Mutating a minibinder against an Abi family protein

The target was an Abi family protein from Pseudoalteromonas.

Target sequence: MQFPKAPITFAKQVDLLEERGLVINDKEAAAFYLSHINYYRLGTYWWSFFEDHQNHTFKSGTTFEQVLNLYSFDRELRLLLLDAIERIEVSLRTQWAYHLAKKHGSHAHLNPTAFTSKFSHNDFVSNICAEIQRTSDTNIKKQNYKYNEKTPAIWIVAEVMSFGWLSRSYAKPLGSNLDFRL

Starting minibinder: MEIKELRKELKDLMKKVDKLVKRMKKYAEKFGNPELVDRISKRVDKYRKGIEKFLKKLEKIEE

Predicted complex (target, then binder):
């Protein structure tokens, strides 16, 4: 549903939620949270508390506190999972570059025999070249051309690769891409 | 050092996730959307299993 032509006050938003059956024990506090979280953002959380999704009426006994706690839970969970994903990604990039370079040399990523036959190596190399061209770090580009190599060494390449390509490039499958989004 | 430390850090993060899910389940029982919390718990279990599977594969790379 689109936003009305004229904005409604946060106090009016509280009144609308009460008309739909939401129990609001502290209207001033609810208006404060609506002023900082956005009506439509909170809407993604109260949707699950509707008894009637067509008429937007809440299940009996649903409180604003329940909606706010769900929002807070989801935000905290998302931050923890993003932290976990980042740590995994950094470790994977480091270990990938280290073990491939140790076994196949500083430009192991350019050697198709370092990968399984199912791996789309030509597309992989093309993506690497595109990511290098896209980077704003001129030191990476200067290092690449200075040594007359097609790309920088693998430990620099590992920092610019997309996570999807990194995950697919391991000699043994790491499983499907990790998806920590809800 | 790196993979063992990563495992420890992710284990600690998943303990925080577990506490958060327990808190939400307790809250939902009091205030009435246990179905949604159950769906969230199942997704968290999927992520937990994925993290453990991924860490085991990282550990095997050193072999």
């Amino acid at each position: 549903m689109q936003f009305p032509k004229a904005p409604i006050t946060f106090a009016k938003q509280v009144d609308l939620l009460e008309e739909r059956g939401l129990v609001i024990n502290d209207k001033e506090a609810a208006a404060f949270y609506l002023s900082h979280i956005n009506y439509y953002r909170l809407g993604t959380y109260w949707w699950s508390f509707f008894e009637d999704h067509q008429n937007h009426t809440f299940k009996s006994g649903t409180t604003f506190e329940q909606v706010l706690n769900l929002y807070s839970f989801d935000r905290e969970l998302r931050l923890l999972l993003l932290d976990a994903i980042e740590r995994i990604e950094v470790s994977l990039r480091t270990q990938w570059a280290y073990h491939l370079a140790k076994k196949h040399g500083s430009h192991a990523h350019l050697n198709p025999t370092a990968f399984t036959s199912k791996f789309s190596h030509n597309d992989f190399v093309s993506n690497i070249c595109a990511e290098i061209q896209r980077t704003s770090d001129t030191n990476i580009k200067k290092q690449n051309y200075k040594y007359n190599e097609k790309t920088p060494a693998i430990w620099i390449v590992a920092e610019v690769m997309s996570f999807g390509w990194l995950s697919r490039s391991y000699a043994k499958p790491l499983g499907s891409n990790l998806d920590f989004r809800l | 050092m790196e993979i063992k430390e990563l495992r420890k850090e992710l284990k600690d993060l998943m303990k925080k996730v577990d506490k958060l899910v327990k808190r939400m389940k307790k809250y939902a029982e009091k205030f009435g959307n246990p179905e949604l919390v159950d769906r969230i718990s199942k997704r968290v279990d999927k992520y937990r299993k994925g993290i453990e599977k991924f860490l085991k594969k990282l550990e095997k790379i050193e072999e």

All structures were predicted, and every effect on binding was computed from them rather than measured.

The first variant carried Glu9Trp in the binder's first helix, where the glutamate had rested against the target's Arg87 and formed a salt bridge with it. Predicted binding was reduced, so the starting design remained the incumbent, the best design so far. The variant could not be placed reliably on the target. Tryptophan is bulky and uncharged, and losing the attraction to the arginine was a likely cost.

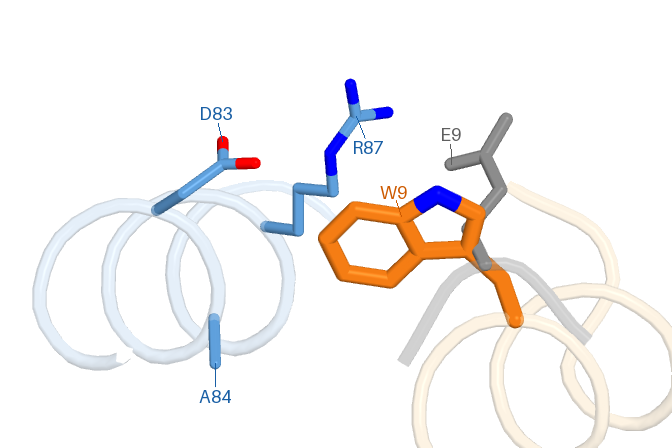
Glu9Trp beside target Asp83, Ala84 and Arg87, with the old side chain in gray, the new one in orange and the target residues in blue. The close-ups each come from a single predicted structure, whose polar contacts are dashed; the discussion ignores those that don't recur across predictions.

Next door, Leu10Pro replaced a leucine that had touched the target's Ala84 and Ile88. This variant underperformed in silico and yielded no trustworthy bound structure. Proline lacks the backbone hydrogen needed for a helical hydrogen bond, so it probably distorted the first helix as well as removing a hydrophobic contact.

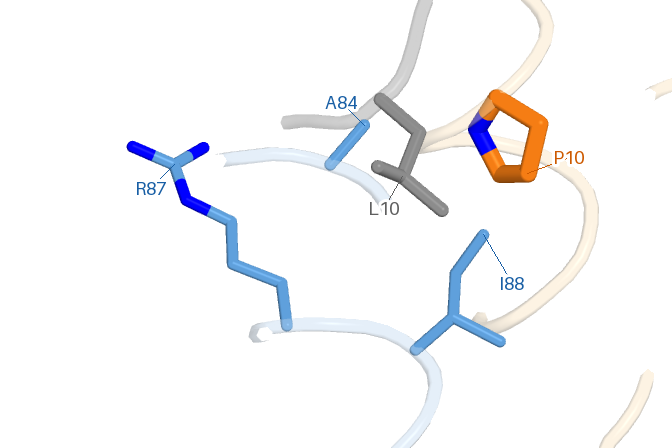
Leu10Pro with target Ala84, Arg87 and Ile88.

Val17Leu, Tyr27Phe and Glu62Val came together. In the binder's first helix, Val17 had contacted target Leu77 and Leu80, while Tyr27 had leaned on target Asn69 and hydrogen-bonded to it. Glu62, at the end of the second helix, had only grazed target His99. The combination reduced predicted binding. With no dependable model of the complex, the loss could not be traced to any one mutation.

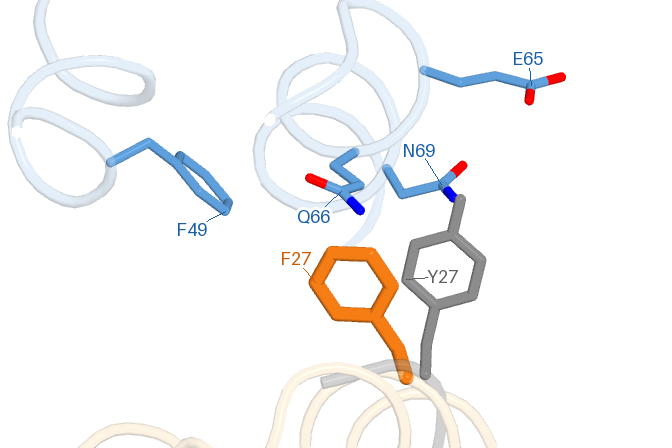
Tyr27Phe with target Phe49, Glu65, Gln66 and Asn69.

Leu6Val shortened a side chain near the start of the first helix that had lain against the target's Arg87 and Ser91. Predicted binding fell, and the binder's position became uncertain. Valine has less reach than leucine and is less favorable in a helix, and either property might have mattered.

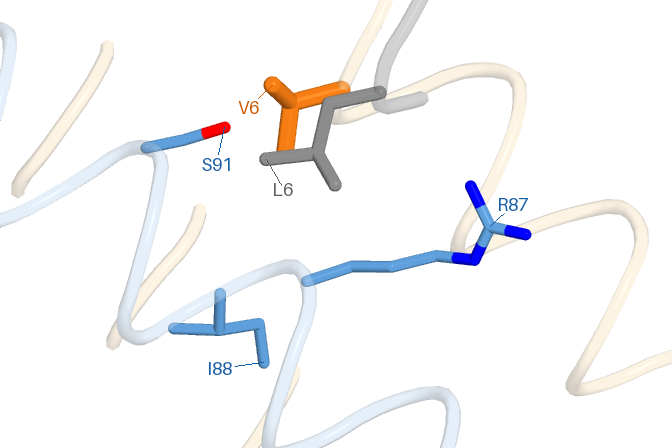
Leu6Val with target Arg87, Ile88 and Ser91.

Asn33Val changed the loop between the binder's helices, where the asparagine had hydrogen-bonded to target Ser48 and touched target Phe49. Predicted binding improved greatly, and this variant became the incumbent. Val33 nestled against both target residues without the hydrogen bond. A compact nonpolar side chain probably suited the neighboring aromatic ring better than a polar amide had. The gain came even though binder Arg23 lost its salt bridge to target Glu76.

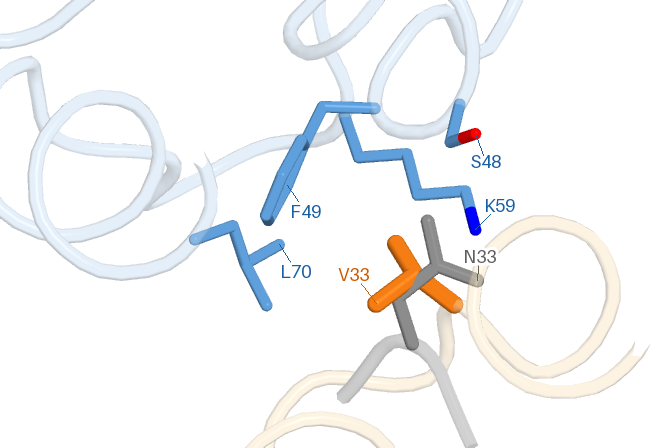
Asn33Val with target Ser48, Phe49, Lys59 and Leu70.

On that new background, Val17Gln altered the first-helix position facing the target's Leu77 and Leu80. It underperformed the incumbent in silico. The glutamine still touched both leucines, so the contacts alone did not explain the drop. One possibility was the cost of putting an amide against side chains that could offer it no hydrogen bonds.

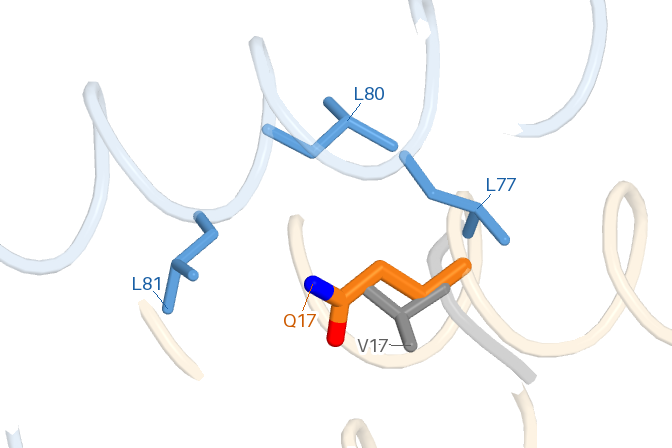
Val17Gln with target Leu77, Leu80 and Leu81.

Another variant combined Leu20Lys in the first helix with Arg43Ser and Phe54Val in the second. Leu20 had contacted target Phe73, Glu76 and Leu77. Arg43 had formed a salt bridge with target Asp74 while sitting near the like-charged target Arg78, and Phe54 had covered target Ile88, Leu92 and Leu182. Together the mutations reduced predicted binding. Lys20 made a salt bridge to Glu76 but left its hydrophobic partners, Ser43 made no lasting contact, and Val54 kept only Ile88 and Leu92. The new charge pair apparently did not offset these losses, though their separate effects were unknown.

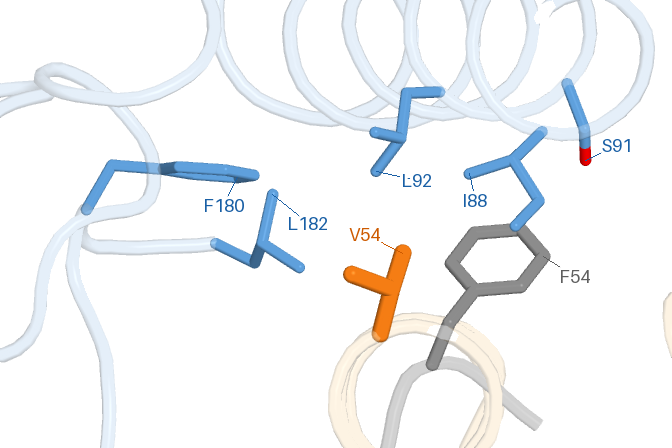
Phe54Val with target Ile88, Ser91, Leu92, Phe180 and Leu182.

Val21Ser replaced a first-helix valine that had merely brushed the target's Leu77. Predicted binding dropped sharply. The serine had no consistent contact with the target, but so small a change at the interface hardly explained the result. The valine may have helped hold the binder's own helices together, a job poorly suited to a small polar residue.

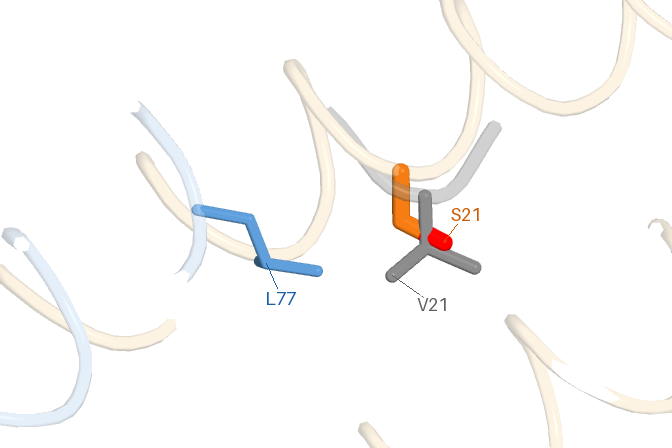
Val21Ser with target Leu77.

Glu9Arg reversed the charge of the binder residue that paired with the target's Arg87. The variant underperformed badly in silico, with no credible bound arrangement. An attraction had presumably become a repulsion between arginines. Taken with Glu9Trp, this suggested that the negative charge itself mattered here.

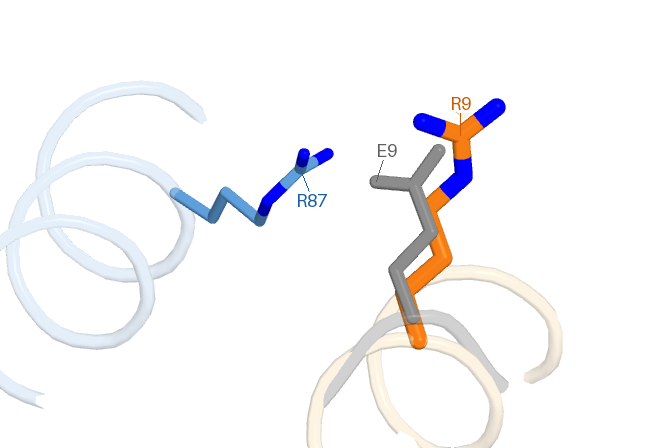
Glu9Arg with target Arg87.

Lys16Ile, Val33Met and Tyr47Lys changed the first helix, loop and second helix at once. Lys16 had touched target Leu80, Val33 had sat against target Ser48 and Phe49, and Tyr47 had lain on target Leu81 and Ile85. Predicted binding was greatly reduced, and the complex was too uncertain to show new contacts. A charge facing nonpolar residues or an oversized loop side chain could have been responsible, but none of these mutations was tested alone.

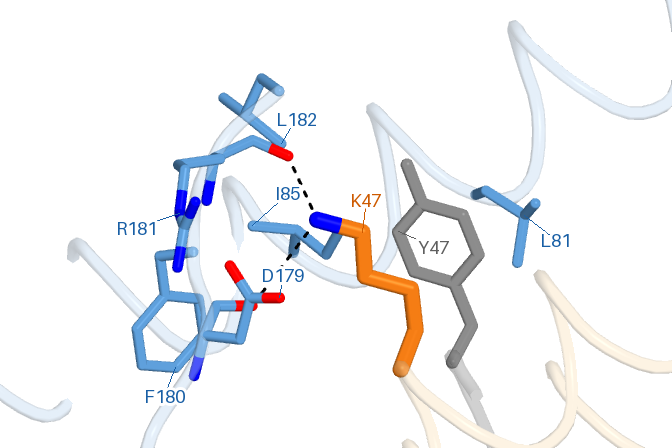
Tyr47Lys with target Leu81, Ile85, Asp179, Phe180, Arg181 and Leu182.

Tyr27Phe was then tried by itself. In the incumbent, this first-helix tyrosine contacted the target's Gln66, Asn69, Leu70 and Phe73 and hydrogen-bonded to Asn69. The variant outperformed the incumbent in silico and replaced it, carrying Val33 along. Phe27 lost the hydrogen bond but kept those neighbors and added target Phe49, suggesting that a plain ring suited this largely nonpolar patch. Elsewhere, binder Leu10 reached target Arg87, binder Leu58 reached target Ser91, and binder Arg39 hydrogen-bonded to target Ser48, while binder Val17 left target Leu77. The earlier loss with Tyr27Phe therefore probably reflected its companion mutations or the different loop.

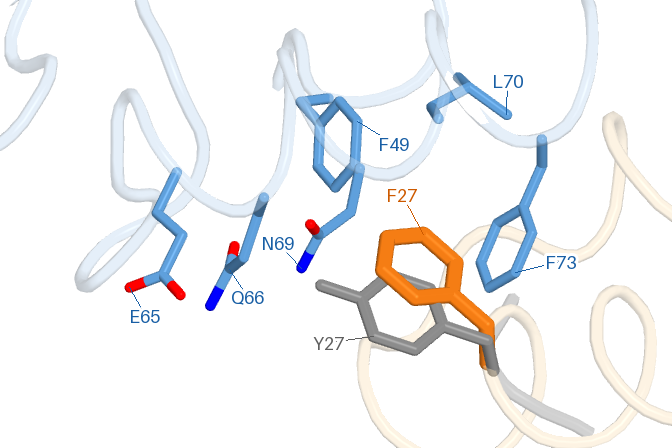
Tyr27Phe with target Phe49, Glu65, Gln66, Asn69, Leu70 and Phe73.

Lys60Trp put a large ring near the end of the second helix, where the lysine had made no persistent contact with the target. Predicted binding was essentially unchanged, and the mutation was not kept. The tryptophan found no partner either, although binder Ile61 gained contact with target Gln95. Extra hydrophobic surface seemed to add little at a position that did not engage the target.

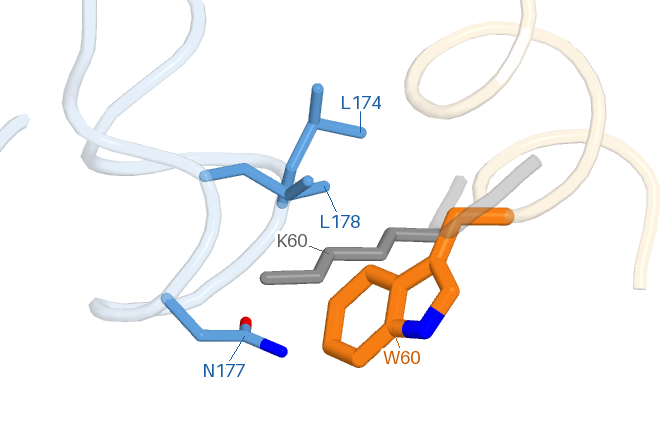
Lys60Trp with target Leu174, Asn177 and Leu178.

The next variant joined Phe27Asn to the second-helix mutations Ile51Met and Phe54Tyr. Phe27 had sat among target Phe49, Gln66, Asn69, Leu70 and Phe73. Ile51 had touched target Ile88, and Phe54 had touched target Ile88 and Leu92. This set underperformed in silico. Met51 and Tyr54 kept the same partners, whereas Asn27 no longer held on to the target, making the missing ring the likeliest cause, though an unproven one. Binder Met24 gained contact with target Leu70 and binder Glu35 formed a salt bridge with target Lys59, but binder Leu10 and Arg23 lost touch with target Arg87 and Phe73, respectively.

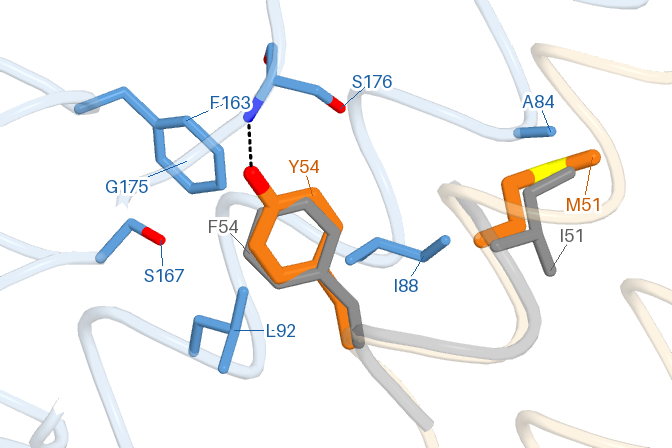
Phe54Tyr and Ile51Met with target Ala84, Ile88, Leu92, Phe163, Ser167, Gly175 and Ser176.

Val33Pro revisited the loop residue resting on the target's Ser48 and Phe49. A large reduction in predicted binding followed. Proline kept both contacts, and binder Val17 regained target Leu77, but the backbone hydrogen bond from binder Gly32 to target Lys59 disappeared. The rigid proline ring may have forced the loop into a less suitable shape.

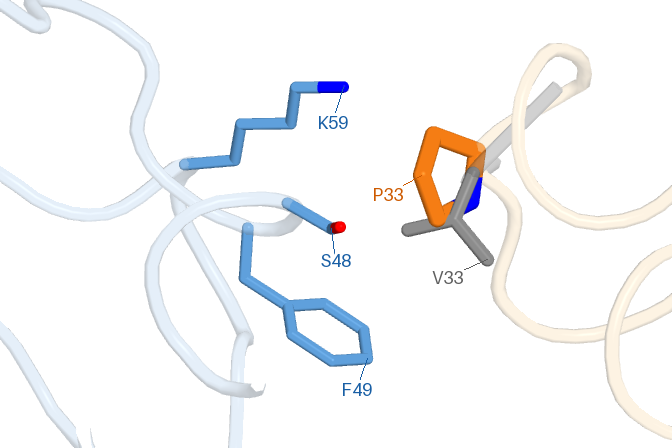
Val33Pro with target Ser48, Phe49 and Lys59.

Phe31Tyr, at the end of the first helix, was combined with Phe54Trp and Ile61Met in the second. Phe31 had contacted target Gln66, Phe54 had rested on target Ile88 and Leu92, and Ile61 had touched target His99 and Tyr170. Predicted binding improved, and all three mutations passed into the new incumbent. Tyr31 stayed on Gln66. Trp54 kept Ile88, traded Leu92 for target Ile85, Leu174, Gly175 and Ser176, and hydrogen-bonded to the backbone of Gly175. Met61 retained its neighbors, adding target Gln95 and a backbone hydrogen bond to His99. Tryptophan's broad ring and NH donor plausibly let it span the target's helix and loop as valine and tyrosine had not, but the gain could be credited only to the trio.

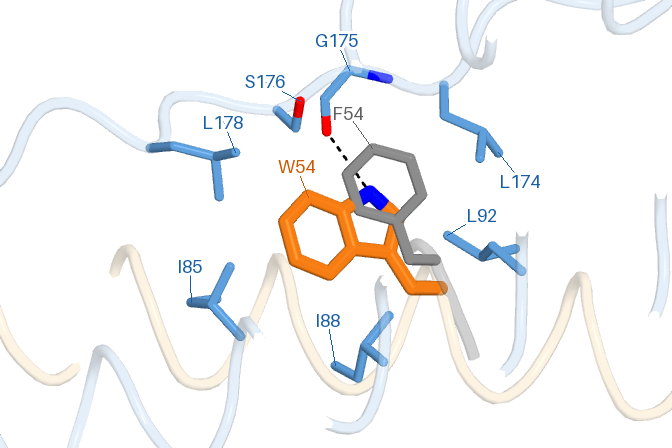
Phe54Trp with target Ile85, Ile88, Leu92, Leu174, Gly175, Ser176 and Leu178.

Met24Leu, Val44Ala and Leu58Ile each exchanged one nonpolar residue for another. In the first helix, Met24 had touched target Phe73 and Leu77. In the second, Val44 had touched target Leu77, and Leu58 had met target Ser91, Leu92 and Gln95. The variant underperformed in silico by a wide margin. Leu24 kept only Phe73, Ala44 still reached Leu77, and Ile58 kept only Leu92. Binder Trp54 also lost target Ile85, while binder Val17, Leu36 and Ile40 picked up target Leu77, Tyr45 and Asp74, respectively. Side-chain length and branching seemed to matter even with hydrophobic character preserved, though the individual effects could not be separated.

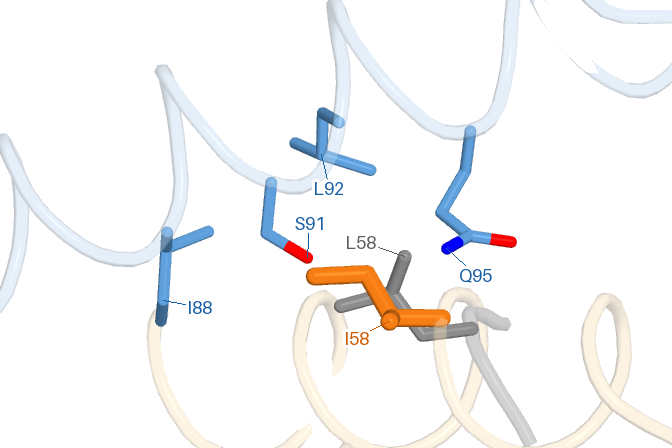
Leu58Ile with target Ile88, Ser91, Leu92 and Gln95.

The best design overall carried Tyr27Phe, Phe31Tyr, Asn33Val, Phe54Trp and Ile61Met. Its predicted binding was greatly improved over the start, and its interface was modelled with confidence.

Final sequence: MEIKELRKELKDLMKKVDKLVKRMKKFAEKYGVPELVDRISKRVDKYRKGIEKWLKKLEKMEE

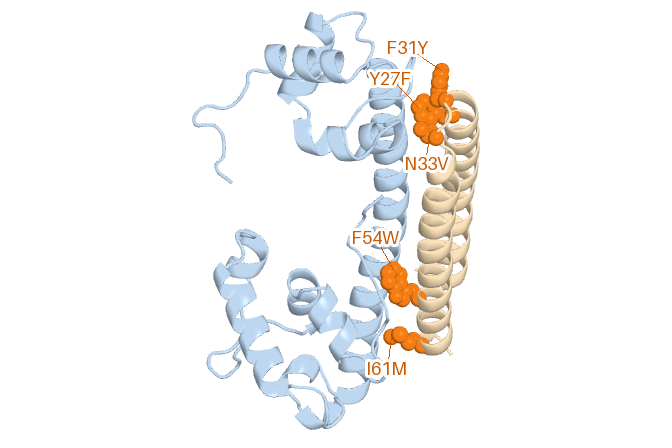
The whole final complex, with the target in pale blue, the binder in pale orange and the side chains that differ from the start as orange spheres.

The predictions favored a binder that laid nonpolar side chains along the target's helical surface from Leu70 to Leu92. Binder Leu10, Leu13, Val17, Leu20, Met24, Val44, Tyr47, Ile51 and Leu58 supplied much of that face. Single mutations gave the clearest preferences: a compact valine at binder position 33 and a phenylalanine at 27, both beside target Phe49, and an acidic residue at 9 and leucine at 6, both beside target Arg87. Tryptophan at binder position 54, reaching the target loop around Gly175, was favored as part of a set with Tyr31 and Met61.

The predictions disfavored proline at binder positions 10 and 33, polar replacements for Val17 or Val21, and loss or reversal of the charge at 9. Combined mutations also argued, less directly, against lysine at 20 or 47, removing the ring at 27, and trimming or reshaping the side chains at 24, 44 and 58. Added bulk at position 60, outside the contact surface, brought no predicted benefit.